# Tuning a nanobody against an HTH asnC-type protein

The target is an HTH asnC-type domain-containing protein from the TACK group.

Target sequence: MYRDKTDEKILEFLQKDSRESFVEIGKKLKLSESAIRRRVKNMVDNGTIEKFTVQVGEANSTSAIVLVSVDSSIDTSKVSTKLTKLNAVKTVYEITGQYDICVIVRAPNITEINKCIDDLRKIPGVIDTNTVIILKTIT

Starting nanobody, numbered sequentially rather than by an antibody scheme: EVQLVESGGGLVQAGGSLRLSCAASGSISSILAMGWYRQAPGKQRVVVASISRFGNIIYSNSVKGRFTISRDNAKNTVYLQMNSLKPEDTAVYYCWLRGPGKLDYWGQGTQVTVSS

This is the structural model for those sequences.
């Protein structure tokens, strides 16, 4: 998607601090608050900005990456769709390489991670899994 | 390094039954899935049934309810019970084994012919 330079700069400011006021962004770009607000609204409406959200600290939780191989005779997307319905599954990526799907799982503890993996392995088309426990996340 | 030996093919009348078996031998470090594909003359080889190391099973729509796949892990052997056979099931049936790294192994194939 083609974006103008002003919208790109607005996105850069918001990606650094999404609570920065439109007045302050406008001062930096020599635009009015209303011009900034209109551009942001348009970017939300057209999907350039997908959502505003918060990142919450998650003490006492365990995360894992689960790599999944799918039987070549079945549509990978059918497996991916079923994976999204598992409680502990946060994100599903269809990938290239030796595996077909990368799943991000988060749960209160290792026991619950293992229960998720057991359920995942029951999905028709899943022929292999490789679980990598995330020890630390650095942002 | 892996060898697949099929048996149980042959000629049968429509409505009849056959049981295929396939034994894997050789340097078998890991078996992720086993199953059967078939190839009719002039057509591409297509899946019939497979069973994963976790025991989950896939059937093609054309055989569902008529064919049953099973395995004996101690013998590294997979079986295909084919019931209510139709002339359109006529094909060469190939045993298939998926190893690590997306490596596929194939048997030499066994002819199944279903006559009316």
């Amino acid at each position: 998607m083609y974006r103008d330079k002003t919208d790109e700069k607005i996105l850069e400011f918001l990606q650094k601090d999404s609570r920065e006021s439109f007045v302050e962004i406008g001062k930096k770009l020599k635009l009015s608050e209303s011009a900034i607000r209109r551009r942001v609204k348009n970017m939300v409406d057209n999907g350039t900005i997908e959502k505003f959200t918060v990142q919450v600290g998650e003490a006492n939780s365990t995360s894992a990456i689960v790599l999944v191989s799918v039987d070549s005779s079945i549509d990978t997307s059918k497996v991916s769709t079923k994976l999204t319905k598992l409680n502990a599954v946060k994100t599903v990526y269809e990938i290239t390489g030796q595996y077909d799907i990368c799943v991000i799982v988060r749960a209160p503890n290792i026991t619950e991670i293992n229960k998720c993996i057991d359920d995942l392995r029951k999905i028709p088309g899943v022929i292999d899994t490789n679980t990598v426990i995330i020890l630390k996340t650095i942002t | 390094e892996v060898q697949l030996v099929e048996s149980g093919g042959g000629l049968v009348q429509a409505g009849g039954s056959l049981r295929l078996s396939c034994a894997a031998s050789g340097s078998i470090s890991s078996i992720l899935a086993m199953g059967w594909y078939r190839q009719a003359p002039g057509k591409q080889r297509v899946v019939v049934a497979s069973i994963s190391r976790f025991g989950n099973i896939i059937y093609s729509n054309s055989v569902k309810g008529r064919f049953t796949i099973s395995r004996d892990n101690a013998k590294n052997t997979v079986y295909l019970q084919m019931n209510s056979l139709k002339p359109e099931d006529t094909a060469v049936y190939y045993c298939w084994l998926r190893g690590p790294g997306k490596l596929d192994y194939w048997g030499q194939g066994t002819q199944v012919t279903v006559s009316s």

Every structure and binding outcome here is a prediction from a computed model, not a measurement.

## 1. G101N/K102Y

Both substitutions fall in the nanobody's CDR3. G101 only grazes target Q98, while K102 lies against Q98, hydrogen-bonds to the backbone of target G97 and forms a salt bridge with target D100.

The variant is predicted to bind far less strongly than the starting design, and it finds no reliable pose. Tyrosine cannot replace a salt bridge, which may be the cause, though losing the flexible glycine could also matter.

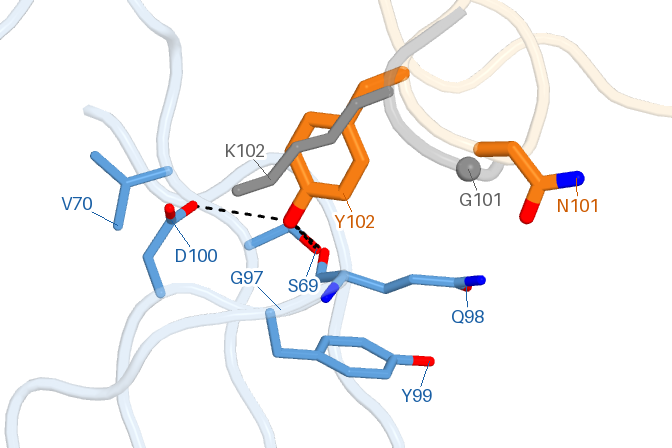
G101N/K102Y, with old side chains in gray, new ones in orange and target residues, including G97, Q98 and D100, in blue. Here and below, any dashes link polar atoms that lie close in one sampled model; the text goes by what most predictions agree on, which may be fewer bonds.

## 2. S52T/N56Q

In CDR2, S52 rests against target I127. N56 touches target P124 and hydrogen-bonds to the target backbone at R121, I123 and V126.

With S52T/N56Q, predicted binding suffers badly, and the model cannot place the nanobody with confidence. Backbone hydrogen bonds demand precise geometry, so glutamine may be too long, or threonine's extra methyl may crowd target I127.

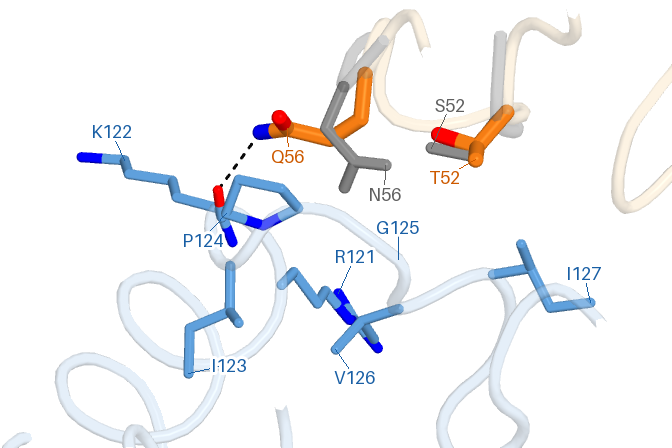
S52T/N56Q beside the target stretch from R121 to I127.

## 3. L32D

L32, in CDR1, sits against target D128.

The short version for L32D: much worse predicted binding. No convincing complex emerges. The substitution removes a hydrophobic side chain and brings a negative charge next to the target's aspartate, so repulsion plausibly adds to lost packing.

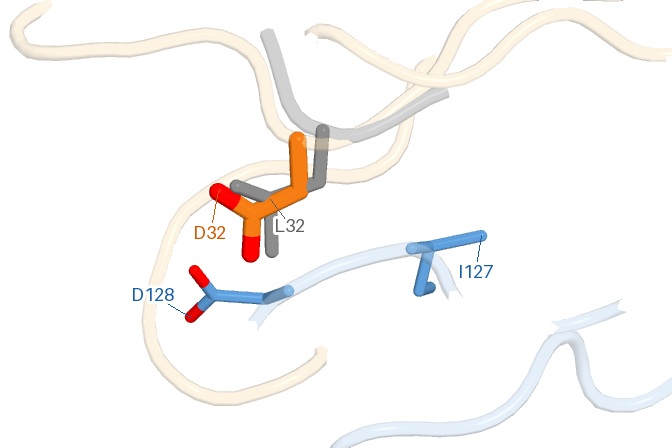
L32D next to target I127 and D128.

## 4. S50T

S50, in CDR2, makes a hydrogen bond to target D71.

With S50T in place, modeled binding is stronger than for the starting design. Threonine keeps the hydrogen bond and also nestles against D71, suggesting that its methyl adds contact while the hydroxyl stays in reach. This variant becomes the working design.

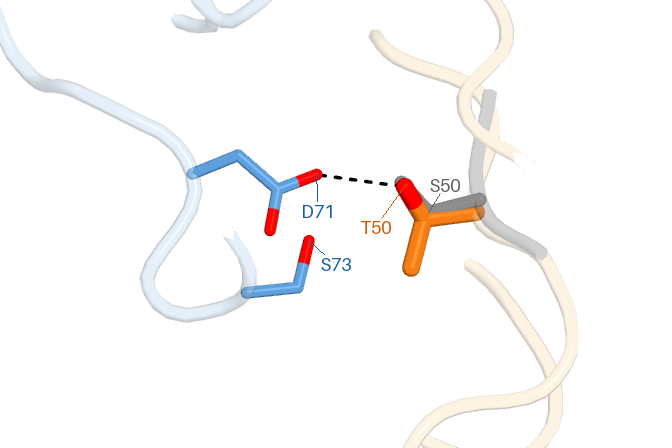
S50T with target D71 and S73.

## 5. L32N/R53W

These two binder positions share a partner, target D128. L32 leans on it, while R53 in CDR2 forms a salt bridge with it and also touches target I127.

It seems from the model that this variant binds far less strongly than the working design. Its pose is too uncertain to read. Making position 32 polar and trading the salt bridge for a bulky ring could each be responsible.

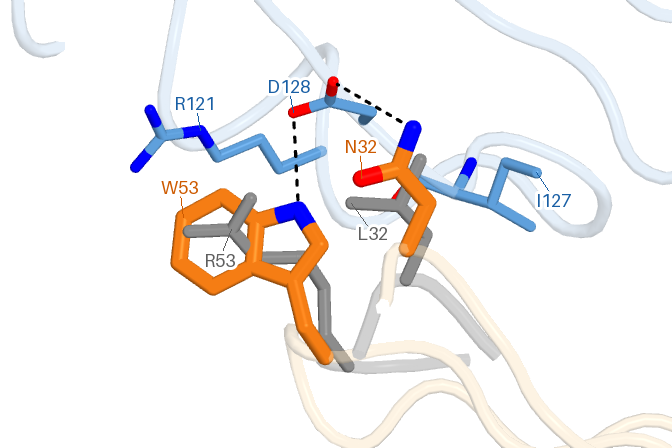
L32N/R53W near target R121, I127 and D128.

## 6. S52R/N56D

In the working design, S52 contacts target I127, while N56 touches target P124 and hydrogen-bonds to the backbone of target R121 and I123.

As for S52R/N56D, computed binding suffers severely, with no dependable pose. Arginine may not fit where serine sat. Aspartate also lacks asparagine's side-chain hydrogen-bond donor, so it would be a poor partner for backbone carbonyls.

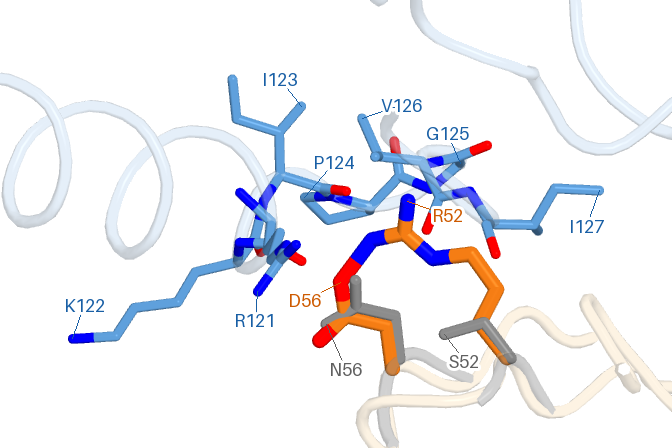
S52R/N56D laid onto the earlier design's pose, alongside target R121 through I127.

## 7. S52F/F54E

While S52 meets only target I127, its CDR2 neighbor F54 spreads across target R121, V126, I127 and D128.

In short, S52F/F54E is expected to bind much worse. The model settles on no clear arrangement. Glutamate gives up the ring's broad surface and puts an acid near target D128, and phenylalanine may be oversized at position 52, but the pair does not separate these effects.

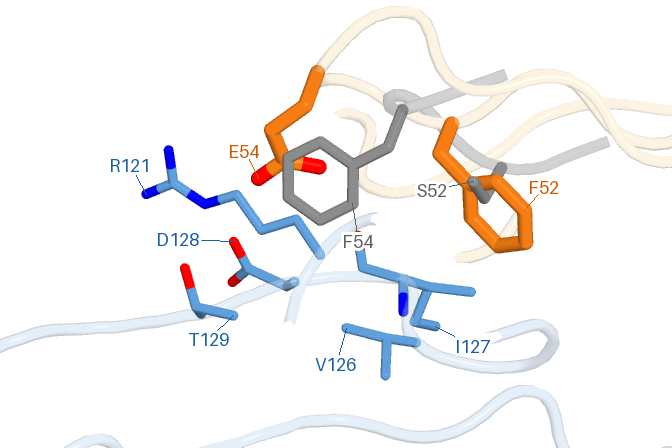
S52F/F54E with target R121 and V126 through T129.

## 8. F54I

Here F54 changes alone, replacing the ring that covers target R121 and V126 through D128 with a branched aliphatic side chain.

With F54I in place, predicted binding is far weaker than for the working design, and no trustworthy pose remains. Hydrophobicity alone appears insufficient: this patch probably needs the reach and flat face of an aromatic ring.

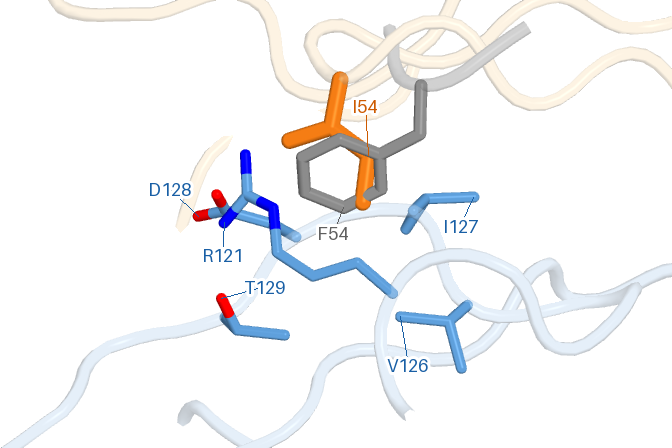
F54I facing target R121, V126, I127 and D128.

## 9. F54S

The same binder phenylalanine, with the same target partners, now becomes a small polar serine.

The F54S variant seems, by prediction, to bind much less strongly than the working design. Its placement is again unresolved. Serine presumably leaves most of the patch uncovered, adding to the evidence that the ring is an anchor.

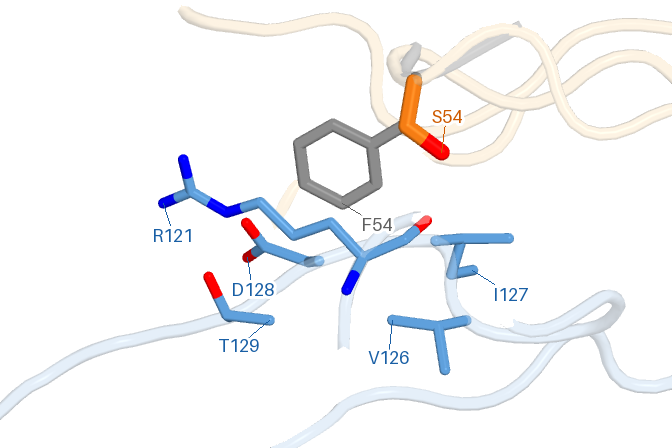
F54S laid onto the earlier design's pose, near target R121 and V126 through T129.

## 10. T50N/K102T

T50 in CDR2 touches and hydrogen-bonds to target D71. K102 in CDR3 engages target G97, Q98 and D100.

When it comes to T50N/K102T, expected binding suffers greatly, and the model offers no credible complex. Threonine has neither lysine's length nor its charge, and asparagine may meet D71 at the wrong angle. Both variants that replace K102 fare poorly, though neither changes it alone.

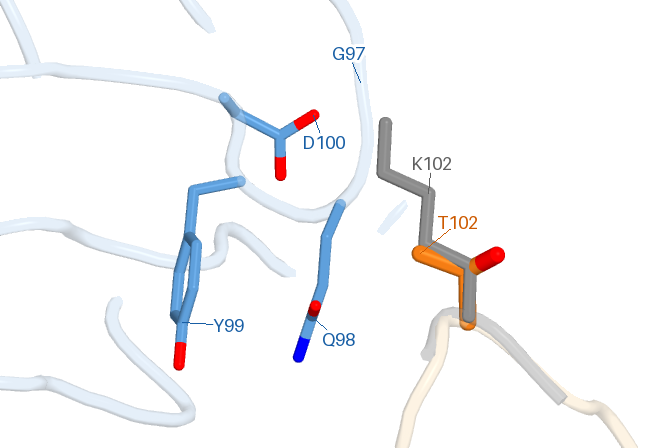
K102T with target G97, Q98, Y99 and D100.

## 11. L32I

This substitution keeps the size and hydrophobicity of binder L32, which rests on target D128, but moves its branch point closer to the backbone.

The short version for L32I: far worse modeled binding. I32 contacts target I127 and D128, but binder A33 loses touch with I127, and binder N56 with target P124. The new shape may nudge the loops out of position, although these contacts do not fully explain so large a drop.

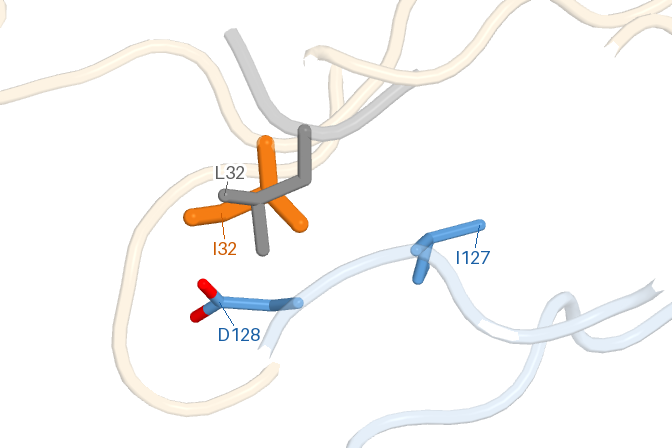
L32I beside target I127 and D128.

## 12. R53Q

Binder R53 lies against target I127 and pairs its positive charge with target D128.

With R53Q in place, computed binding is stronger than for the working design. Glutamine gives up the salt bridge but hydrogen-bonds to both D128 and the backbone of I127. A shorter amide may simply fit here better than a long, flexible arginine. R53Q joins S50T in the working design.

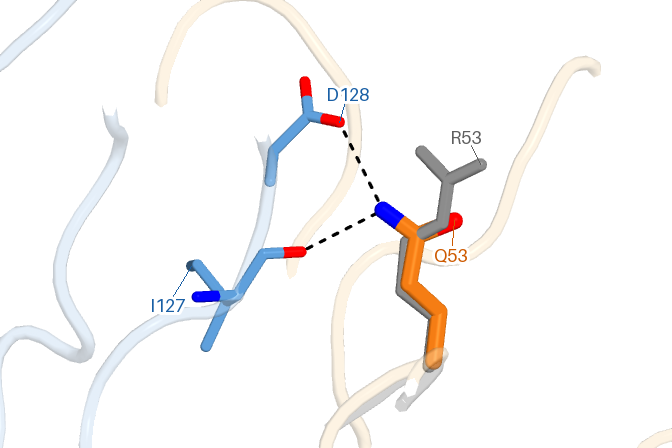
R53Q with target I127 and D128.

## 13. F54Y

Binder F54 now contacts target R121 and V126 through T129. Tyrosine adds a hydroxyl to the tip of its ring.

It seems that F54Y binds about as strongly as the working design in the model. Y54 still covers target R121, I127 and D128 and gains hydrogen bonds to R121 and the T129 backbone. Lost packing against V126 and the cost of stripping water from the hydroxyl may offset those gains. The working design keeps F54.

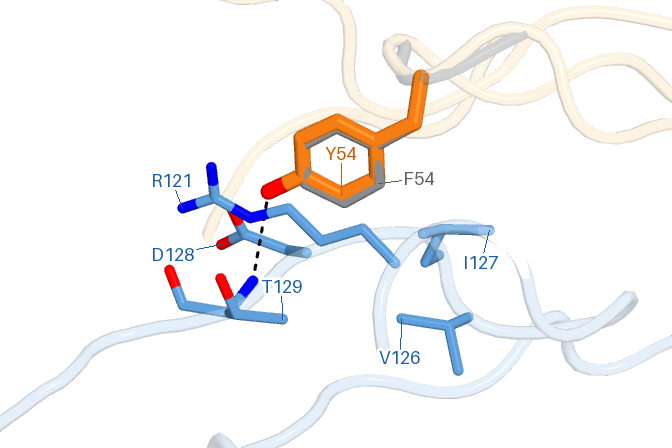
F54Y among target R121, V126, I127, D128 and T129.

## 14. T50Y

Binder T50, which sits against target D71 and hydrogen-bonds to it, becomes tyrosine.

On the matter of T50Y, predicted binding suffers. The ring touches target D71 and I127, but the hydrogen bond is gone. Elsewhere, binder I58 trades target D71 for G125, while binder N56 and R98 pick up target I123 and I127, respectively. The added packing apparently cannot make up for a well-placed hydroxyl, and T50 stays.

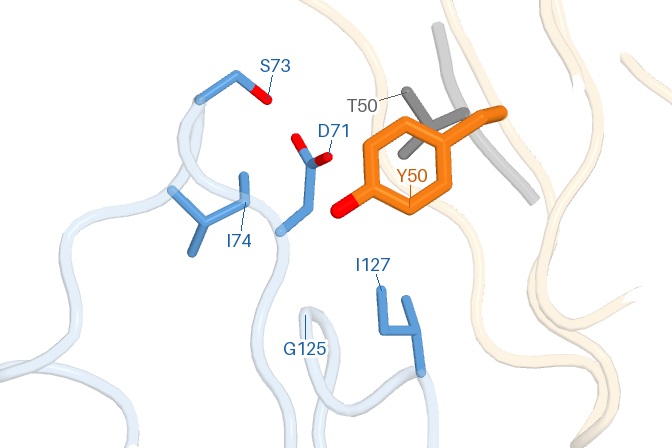
T50Y with target D71, S73, I74, G125 and I127.

## 15. S30K/I57P

S30 in CDR1 has no consistent contact with the target, and I57 in CDR2 only brushes target P124.

In brief, S30K/I57P is predicted to bind better than the working design. K30 forms a salt bridge with target D128, while P57 makes no lasting contact. Binder N56 loses its contact with target P124 and its hydrogen bonds to the I123 and V126 backbone. The new charge pair may outweigh those losses, or proline may stiffen the loop, so neither substitution can take sole credit. Both are carried forward.

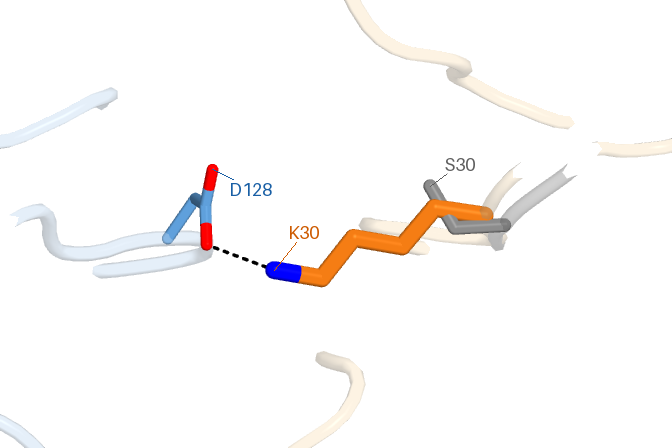
S30K and target D128.

## The final design

The best design carries S30K/S50T/R53Q/I57P. It is predicted to bind far better than the starting nanobody, with a confidently modeled interface.

Final sequence: EVQLVESGGGLVQAGGSLRLSCAASGSISKILAMGWYRQAPGKQRVVVATISQFGNPIYSNSVKGRFTISRDNAKNTVYLQMNSLKPEDTAVYYCWLRGPGKLDYWGQGTQVTVSS

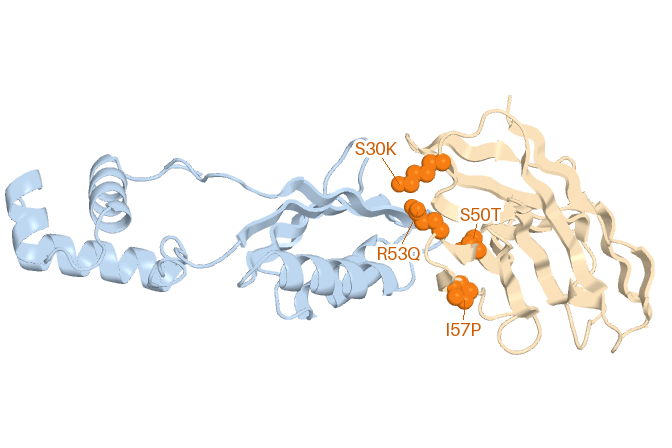
The whole final complex, with the target in pale blue, the binder in pale orange and side chains that differ from the start as orange spheres.

## What this target wants from a binder

The predictions favor a binder that surrounds target I127 and D128. That means an aromatic ring at binder position 54, either phenylalanine or tyrosine, leucine at 32, and a hydrogen-bonding glutamine at 53. The binder's small A33 and S52 sit against I127. Lysine at 30 complements D128, though its benefit is seen only together with proline at 57.

Around that center, the predictions favor threonine at binder position 50 for target D71, with binder V47 and I58 resting on target S73 and I74. The best design also retains N56 for the target's R121 backbone and K102 for target D100, although both are tested only in paired substitutions.

The models argue against nonaromatic residues at binder position 54, a bulky ring at 50, and an acid at 32, next to target D128. Even leucine to isoleucine at 32 is predicted to be very costly, so side-chain shape appears to matter here as much as chemical class.